# Fitting a helical minibinder to a peptidase inhibitor

How can a pair of helices grip a surface made largely of loops and rich in aromatic rings? The rings offer nonpolar area, but the backbone groups and serines among them need hydrogen-bond partners if they are to give up water. This was the problem posed by a site on a Streptomyces protein of peptidase inhibitor family I36.

Target: MSSWTKRAATTVSGMALVAGSLLAGAPSAQAAGACASDALCIYDGSSFTGKKISSRSTNSCFSTSSYDFDWIASYKNNLPVKAIVWVPHDKYPWFREARTFPAGGFSSRIGVDGLGGEYYDQVCMGNAKPWG

Starting binder: NKEEIERKREKVEKMAEILIERLKMIIEAIKSGSASPEELKKMVQLFLVMLRDFLANVKIYINALKEAQ

Computed backbone of the complex, before any changes:
């Protein structure tokens, strides 16, 4: 009985994590706290406080407005890839880059009021673009 | 509460205004013939991403209204 249960649980969990990181990459909103060593974390308070959105994806985008998130005040990027905040262009029907969070970078105070708090703002990890 | 519901309503209203303006930009590009097929595809793909975000925020607002009942 014991050998059957060990094998199934461990293998499926590991494969699902890898697939989930590449495909779903869905961010989660949660209370402020540590940033996982394989995640991008953004915070709506300075010094890594307030609401937190975290993602383990290296090639996807998410919208900050869908998480009831005011704006990005601090970040930790523990991903091996950069992340870019994209904002709708004022004049044209596409997006422009507003800020880059380098791989392995962090800031306890970004110093850009309203970053990621405008409507339709996207955070894109790796080489992902808002348009797909 | 009333203040939070009002904030969500204003957000949805403003998001709708932006979305409409984006659709107008696409319509102008089609009418003028100014966009290549690749550019038009990109414009439409971005519009669909924005529409998804808008609908998500409408759902948040609707849920807030239901909780206030």

Helix 1 of the 69-residue binder lay against the target's Tyr119, Tyr120 and the loop around Pro93. Helix 2 ran from the target's Trp131 past Phe95 to Ser63. All structures and binding outcomes here were predicted, and none was measured. Each trial made replacements in the best binder so far, called the baseline.

## Trial 1: positions 25 and 53

Met25→Leu/Asp53→Glu left predicted affinity about level. On helix 1, leucine took over methionine's packing against the target's Tyr92 and Pro93. On helix 2, the longer glutamate still touched target Tyr120 but lost aspartate's hydrogen bonds to target Ser63 and Gln122. Those bonds may have been dispensable, or their loss offset. The starting design remained the baseline.

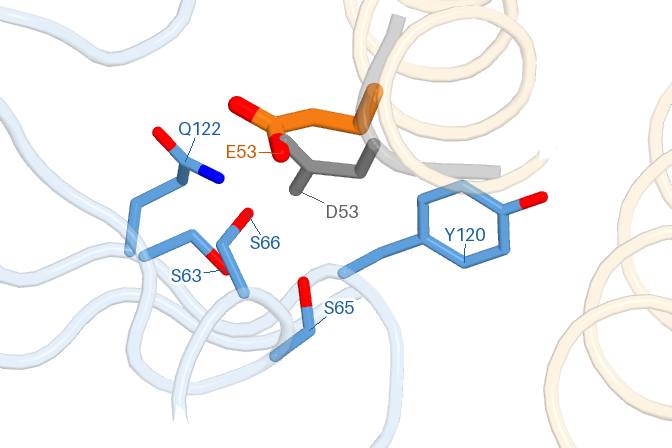
Asp53→Glu near Ser63, Tyr120 and Gln122, with the old side chain gray, the new one orange and target residues blue. Dashes in these pictures mark polar contacts in a single prediction; the text goes by what most predictions agree on, which may be fewer bonds.

## Trial 2: positions 46 and 50

Leu46→Ser/Met50→Arg scored above the baseline. Serine kept leucine's contacts with target Trp94 and Phe95, giving up Pro130 and Trp131. Arginine, whose long stem can lie along rings, retained the packing on target Phe95 and Tyr120 and added a hydrogen bond to the Pro93 backbone. The binder's Glu39 and Lys42 also reached Trp94, suggesting that helix 2 sat closer to that loop. Neither replacement could be credited alone, and both were carried forward.

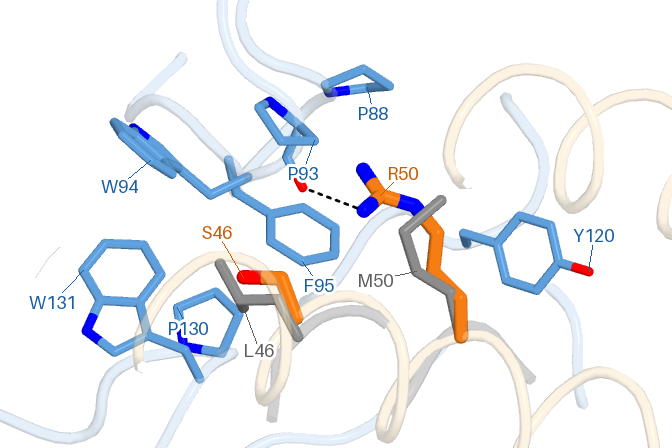
Leu46→Ser/Met50→Arg with target Pro93, Trp94, Phe95 and Tyr120.

## Trial 3: positions 18 and 39

Ile18→Val/Glu39→Tyr was expected to hurt and was discarded. Isoleucine had spanned target Tyr119 and Tyr120, whereas valine, one carbon smaller, reached only Tyr120. Tyrosine touched target Trp94 as glutamate had, but without the charge. Either change could have been responsible.

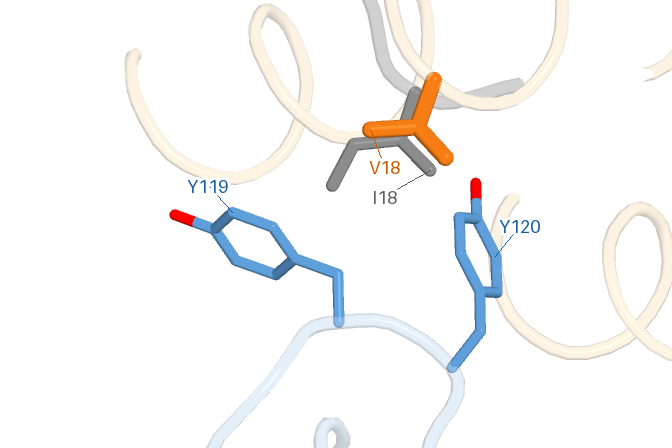
Ile18→Val beside target Tyr119 and Tyr120.

## Trial 4: positions 46 and 57

With Ser46→Ala/Asn57→Gln, predicted affinity was much lower. Alanine only grazed target Trp94 and Phe95, where serine had packed. Glutamine reached further than asparagine and hydrogen-bonded to the backbone of target Ser65 and Tyr67, while the binder's Lys11 lost its bonds to those same residues. The baseline stood.

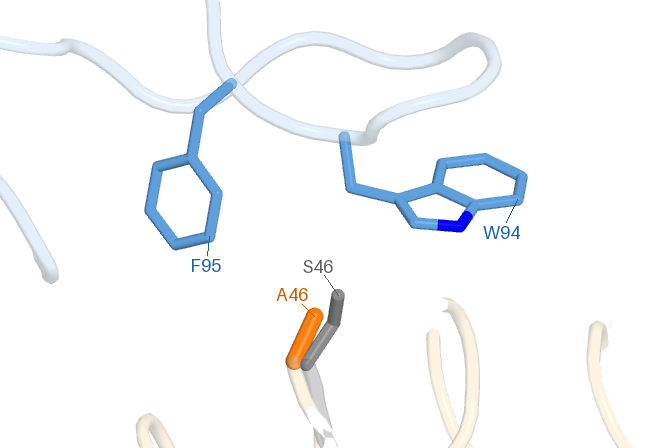
Ser46→Ala near target Trp94 and Phe95, with the old binder laid onto the new pose.

## Trial 5: positions 25 and 53

Met25→Gln/Asp53→Thr scored far below the baseline. Polar glutamine abandoned the target's Tyr92 and Pro93, and threonine lost the bonds to target Ser63 and Gln122. Since trial 1 had tolerated losing those bonds, the missing nonpolar contact at 25 was a plausible cause, though it was not isolated.

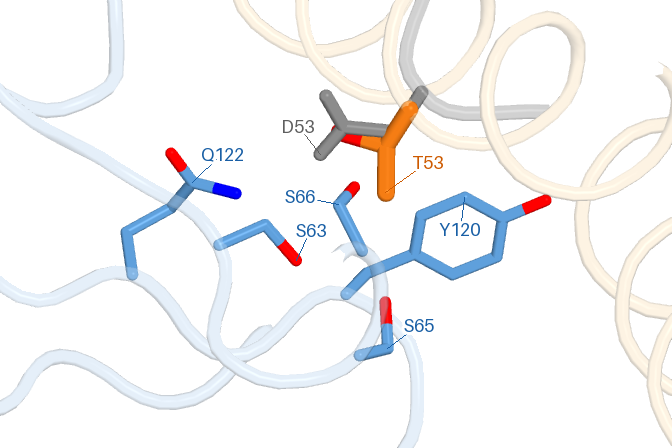
Asp53→Thr near target Ser63, Tyr120 and Gln122.

## Trial 6: position 15

Met15→Gln was expected to hurt badly. Glutamine preserved both the packing on target Tyr119 and Tyr120 and the main-chain hydrogen bond to Tyr120, so the contacts explained little. An amide probably paid a price for shedding water against rings that suited methionine's nonpolar chain.

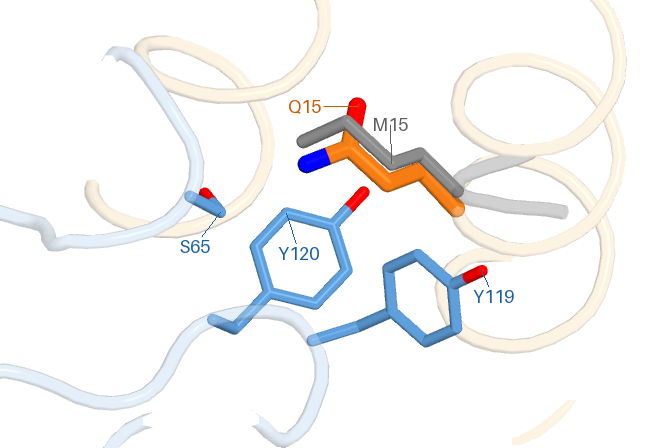
Met15→Gln against target Tyr119 and Tyr120.

## Trial 7: positions 43 and 50

Predicted affinity fell steeply with Met43→Lys/Arg50→Ala. Lysine exchanged methionine's contact with target Pro93 for Tyr92, bringing a charge among the rings. Alanine still touched target Tyr120 but lost Phe95 and the bond to the Pro93 backbone. Both changes loosened helix 2's contact with Pro93, and their shares could not be separated.

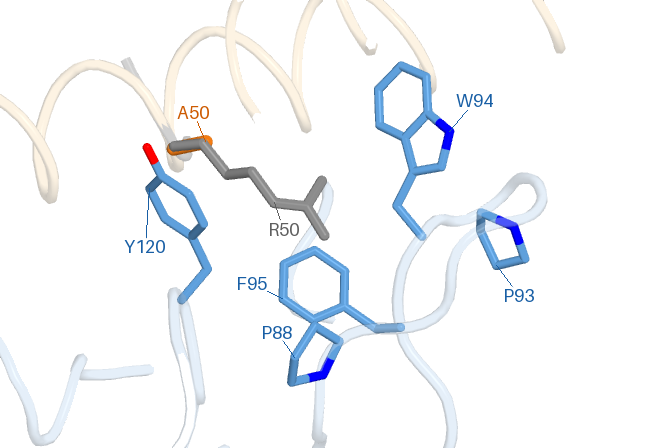
Arg50→Ala near target Pro93, Phe95 and Tyr120.

## Trial 8: positions 22 and 50

Arg22→Ser/Arg50→Leu scored well below the baseline. Arg22 had reached from helix 1 to hydrogen-bond with the backbone of target His89 and Tyr92, while the short serine merely touched Trp94. Leucine kept the packing on target Phe95 and Tyr120 but could not bond to Pro93. The loop thus lost both of its arginine partners, a likely cost.

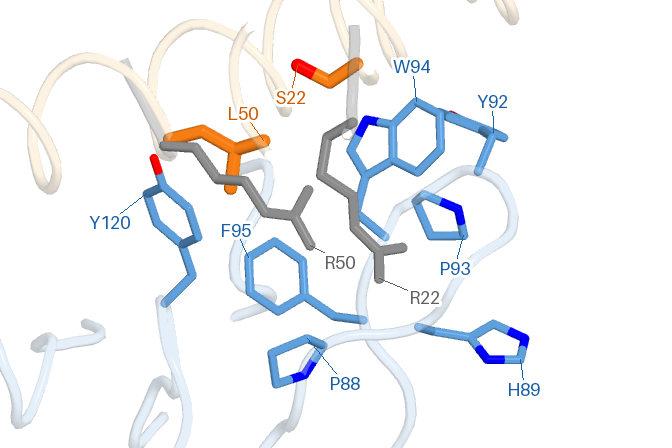
Arg22→Ser/Arg50→Leu around target His89, Tyr92, Pro93 and Phe95.

## Trial 9: position 42

Lys42→Ala gave a much lower predicted affinity. Lysine had lain against target Trp94 and Trp131, and alanine touched Tyr92 instead. A long stem ending in a positive charge suits tryptophan rings, and removing it seemed to unsettle the pose, since the binder's Met25 and Arg22 both lost contacts with Tyr92.

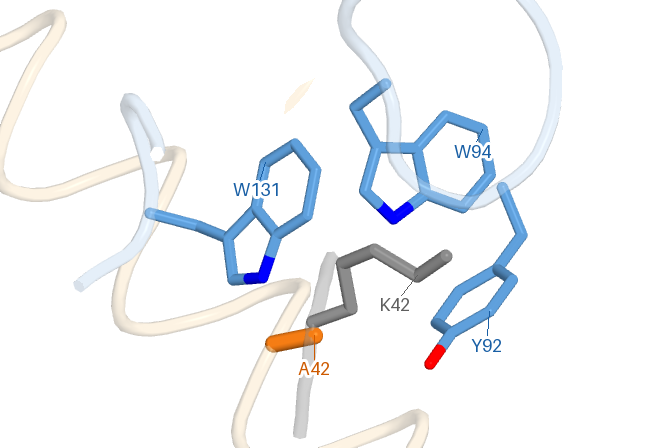
Lys42→Ala among target Tyr92, Trp94 and Trp131.

## Trial 10: positions 15 and 54

Met15→Ser/Phe54→Tyr was expected to hurt substantially. Serine gained a hydrogen bond to target Tyr120 but no longer covered Tyr119. On helix 2, Phe54 had packed on Tyr120, whereas tyrosine found no stable partner. Together with trial 6, this suggested that the paired tyrosines preferred nonpolar cover to added hydrogen bonding.

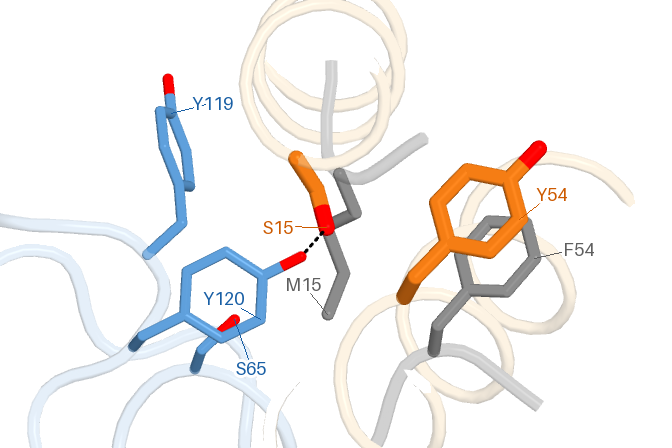
Met15→Ser/Phe54→Tyr around target Tyr119 and Tyr120.

## Trial 11: positions 39 and 50

Glu39→Trp/Arg50→Leu scored below the baseline. Tryptophan met target Tyr92 in place of Trp94, while leucine packed on target Trp94, Phe95 and Tyr120 without arginine's backbone bond. The setback was milder than in trial 8, which shared Leu50, hinting that losing Arg22 had mattered there.

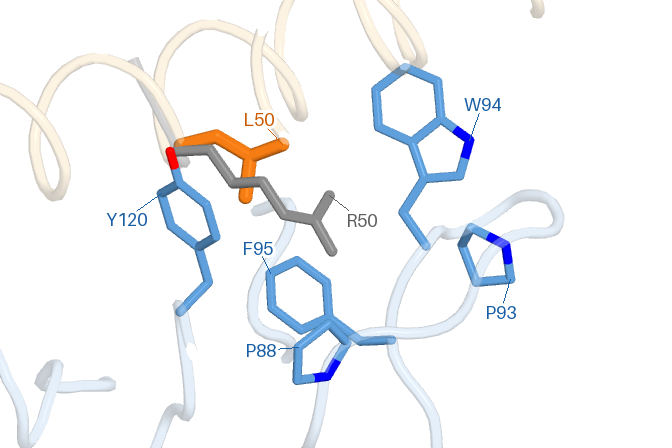
Arg50→Leu near target Trp94, Phe95 and Tyr120.

## Trial 12: position 46

For Ser46→Ile, predicted affinity was far lower. Isoleucine added target Trp131 to serine's partners, Trp94 and Phe95, but the binder's Ile26 lost target Pro93 and its Glu39 lost Trp94. Both contacts had appeared when Leu46 gave way to serine in trial 2, so bulk here may have propped the binder away from the loop.

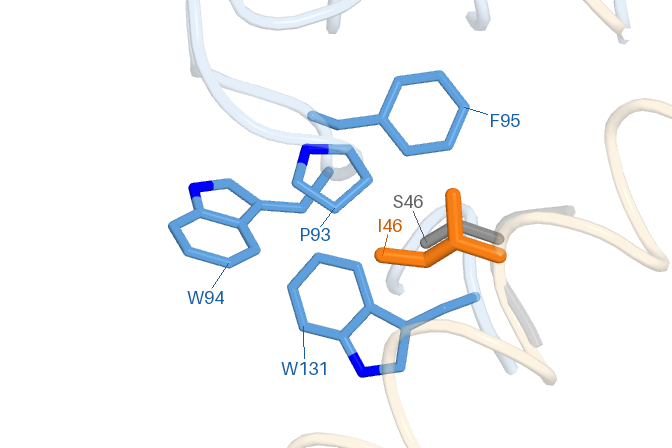
Ser46→Ile against target Trp94, Phe95 and Trp131.

## Trial 13: position 39

Glu39→Lys scored far below the baseline. Glutamate had rested against target Trp94, but with lysine no reliable pose emerged, leaving no new contacts to interpret. Charge reversal may have been unwelcome one helical turn from the binder's own Lys42.

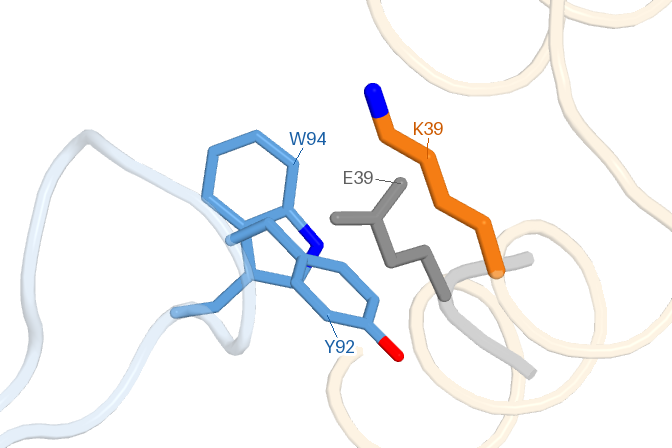
Glu39→Lys near target Tyr92 and Trp94.

## Trial 14: position 57

Asn57→Gln was expected to make little difference and was not kept. Asparagine had only brushed target Ser65 and Ser66. Glutamine bonded to the Ser65 backbone while the binder's Lys11 lost its bonds to target Ser65 and Tyr67, apparently an even trade. This pointed to Ala46 as the main liability in trial 4.

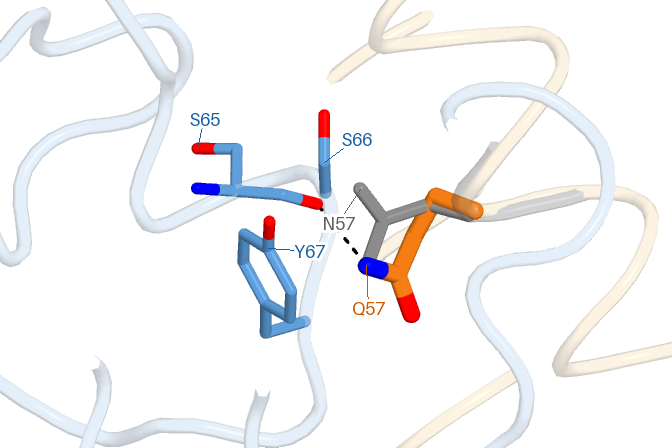
Asn57→Gln near target Ser65, Ser66 and Tyr67, with the old binder laid onto the new pose.

## Trial 15: position 45

Gln45→Gly raised predicted affinity and became the baseline. Glutamine had packed on target Trp131, which glycine scarcely touched, while the binder's Val49 gained contact with target Phe95. Glycine usually destabilizes a helix, but here removing the side chain may have let helix 2 settle closer.

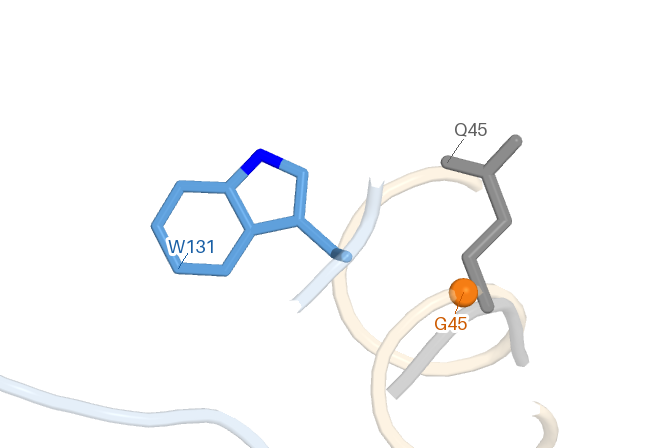
Gln45→Gly beside target Trp131.

## Trial 16: positions 11 and 46

Lys11→Gln/Ser46→Ile was expected to hurt severely. Lys11 had bonded to the backbone of target Ser65 and packed on Tyr119, and Ser46 had touched target Trp94 and Phe95. The variant could not be placed with confidence. Because Ile46 alone had fared poorly, little could be concluded about Gln11.

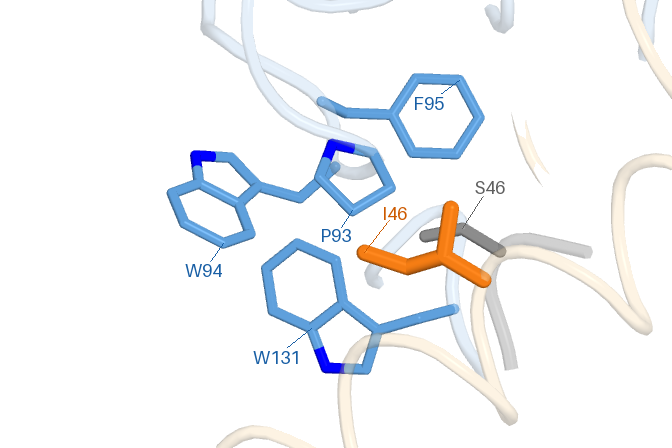
Ser46→Ile near target Trp94, Phe95 and Trp131.

## Trial 17: positions 49 and 50

Val49→Met/Arg50→Met scored above the baseline, and both were kept. Met49 left valine's partner, target Phe95, for Gln122 and Pro130. Met50 surrendered the bond to the target's Pro93 backbone but added Pro88 to its packing on Phe95 and Tyr120. The binder's Arg52 and Asn57 also gained hydrogen bonds to target Cys61 and Ser65, respectively. Two flexible nonpolar chains may have filled this surface better, and arginine proved unnecessary in this setting.

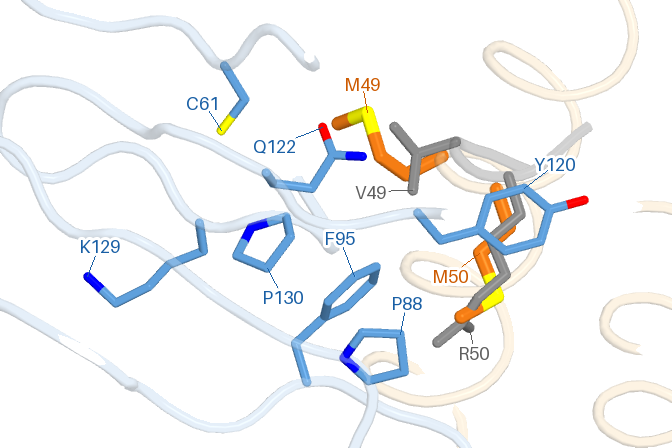
Val49→Met/Arg50→Met with target Pro88, Phe95, Tyr120, Gln122 and Pro130.

## What the target wanted

The best design came from trial 17 and had a confidently modelled interface. Its predicted affinity was far higher than the start's, although with Met50 restored it differed only by Gln45→Gly/Leu46→Ser/Val49→Met.

Final binder: NKEEIERKREKVEKMAEILIERLKMIIEAIKSGSASPEELKKMVGSFLMMLRDFLANVKIYINALKEAQ

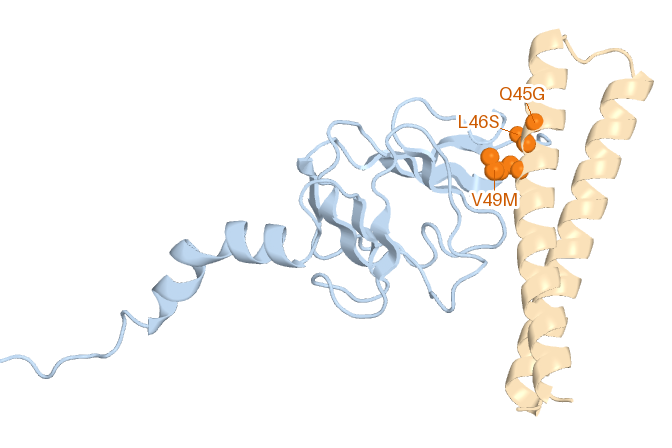
The final complex, with the target pale blue, the binder pale orange and side chains that differ from the start as orange spheres.

The predictions favored nonpolar cover for the target's rings: the binder's Met15, Ile18 and Phe54 over the Tyr119 and Tyr120 pair, Met25 and Met43 at Pro93, and Met49 and Met50 across Pro130 and Phe95. Much of that evidence came from paired replacements. Long charged side chains also had a place, with binder Lys42 against the tryptophans, Glu39 at Trp94 and Arg22 bonding to the loop backbone. Binder positions 11, 53 and 57 supplied hydrogen bonds near target Ser63 and Ser65, some apparently exchangeable.

Near the target's Trp94 and Trp131, the predictions favored small binder residues: glycine at 45 and serine at 46, where alanine seemed insufficient and isoleucine too bulky. They also argued against a polar side chain at 15, lysine at 39 and shortening Lys42.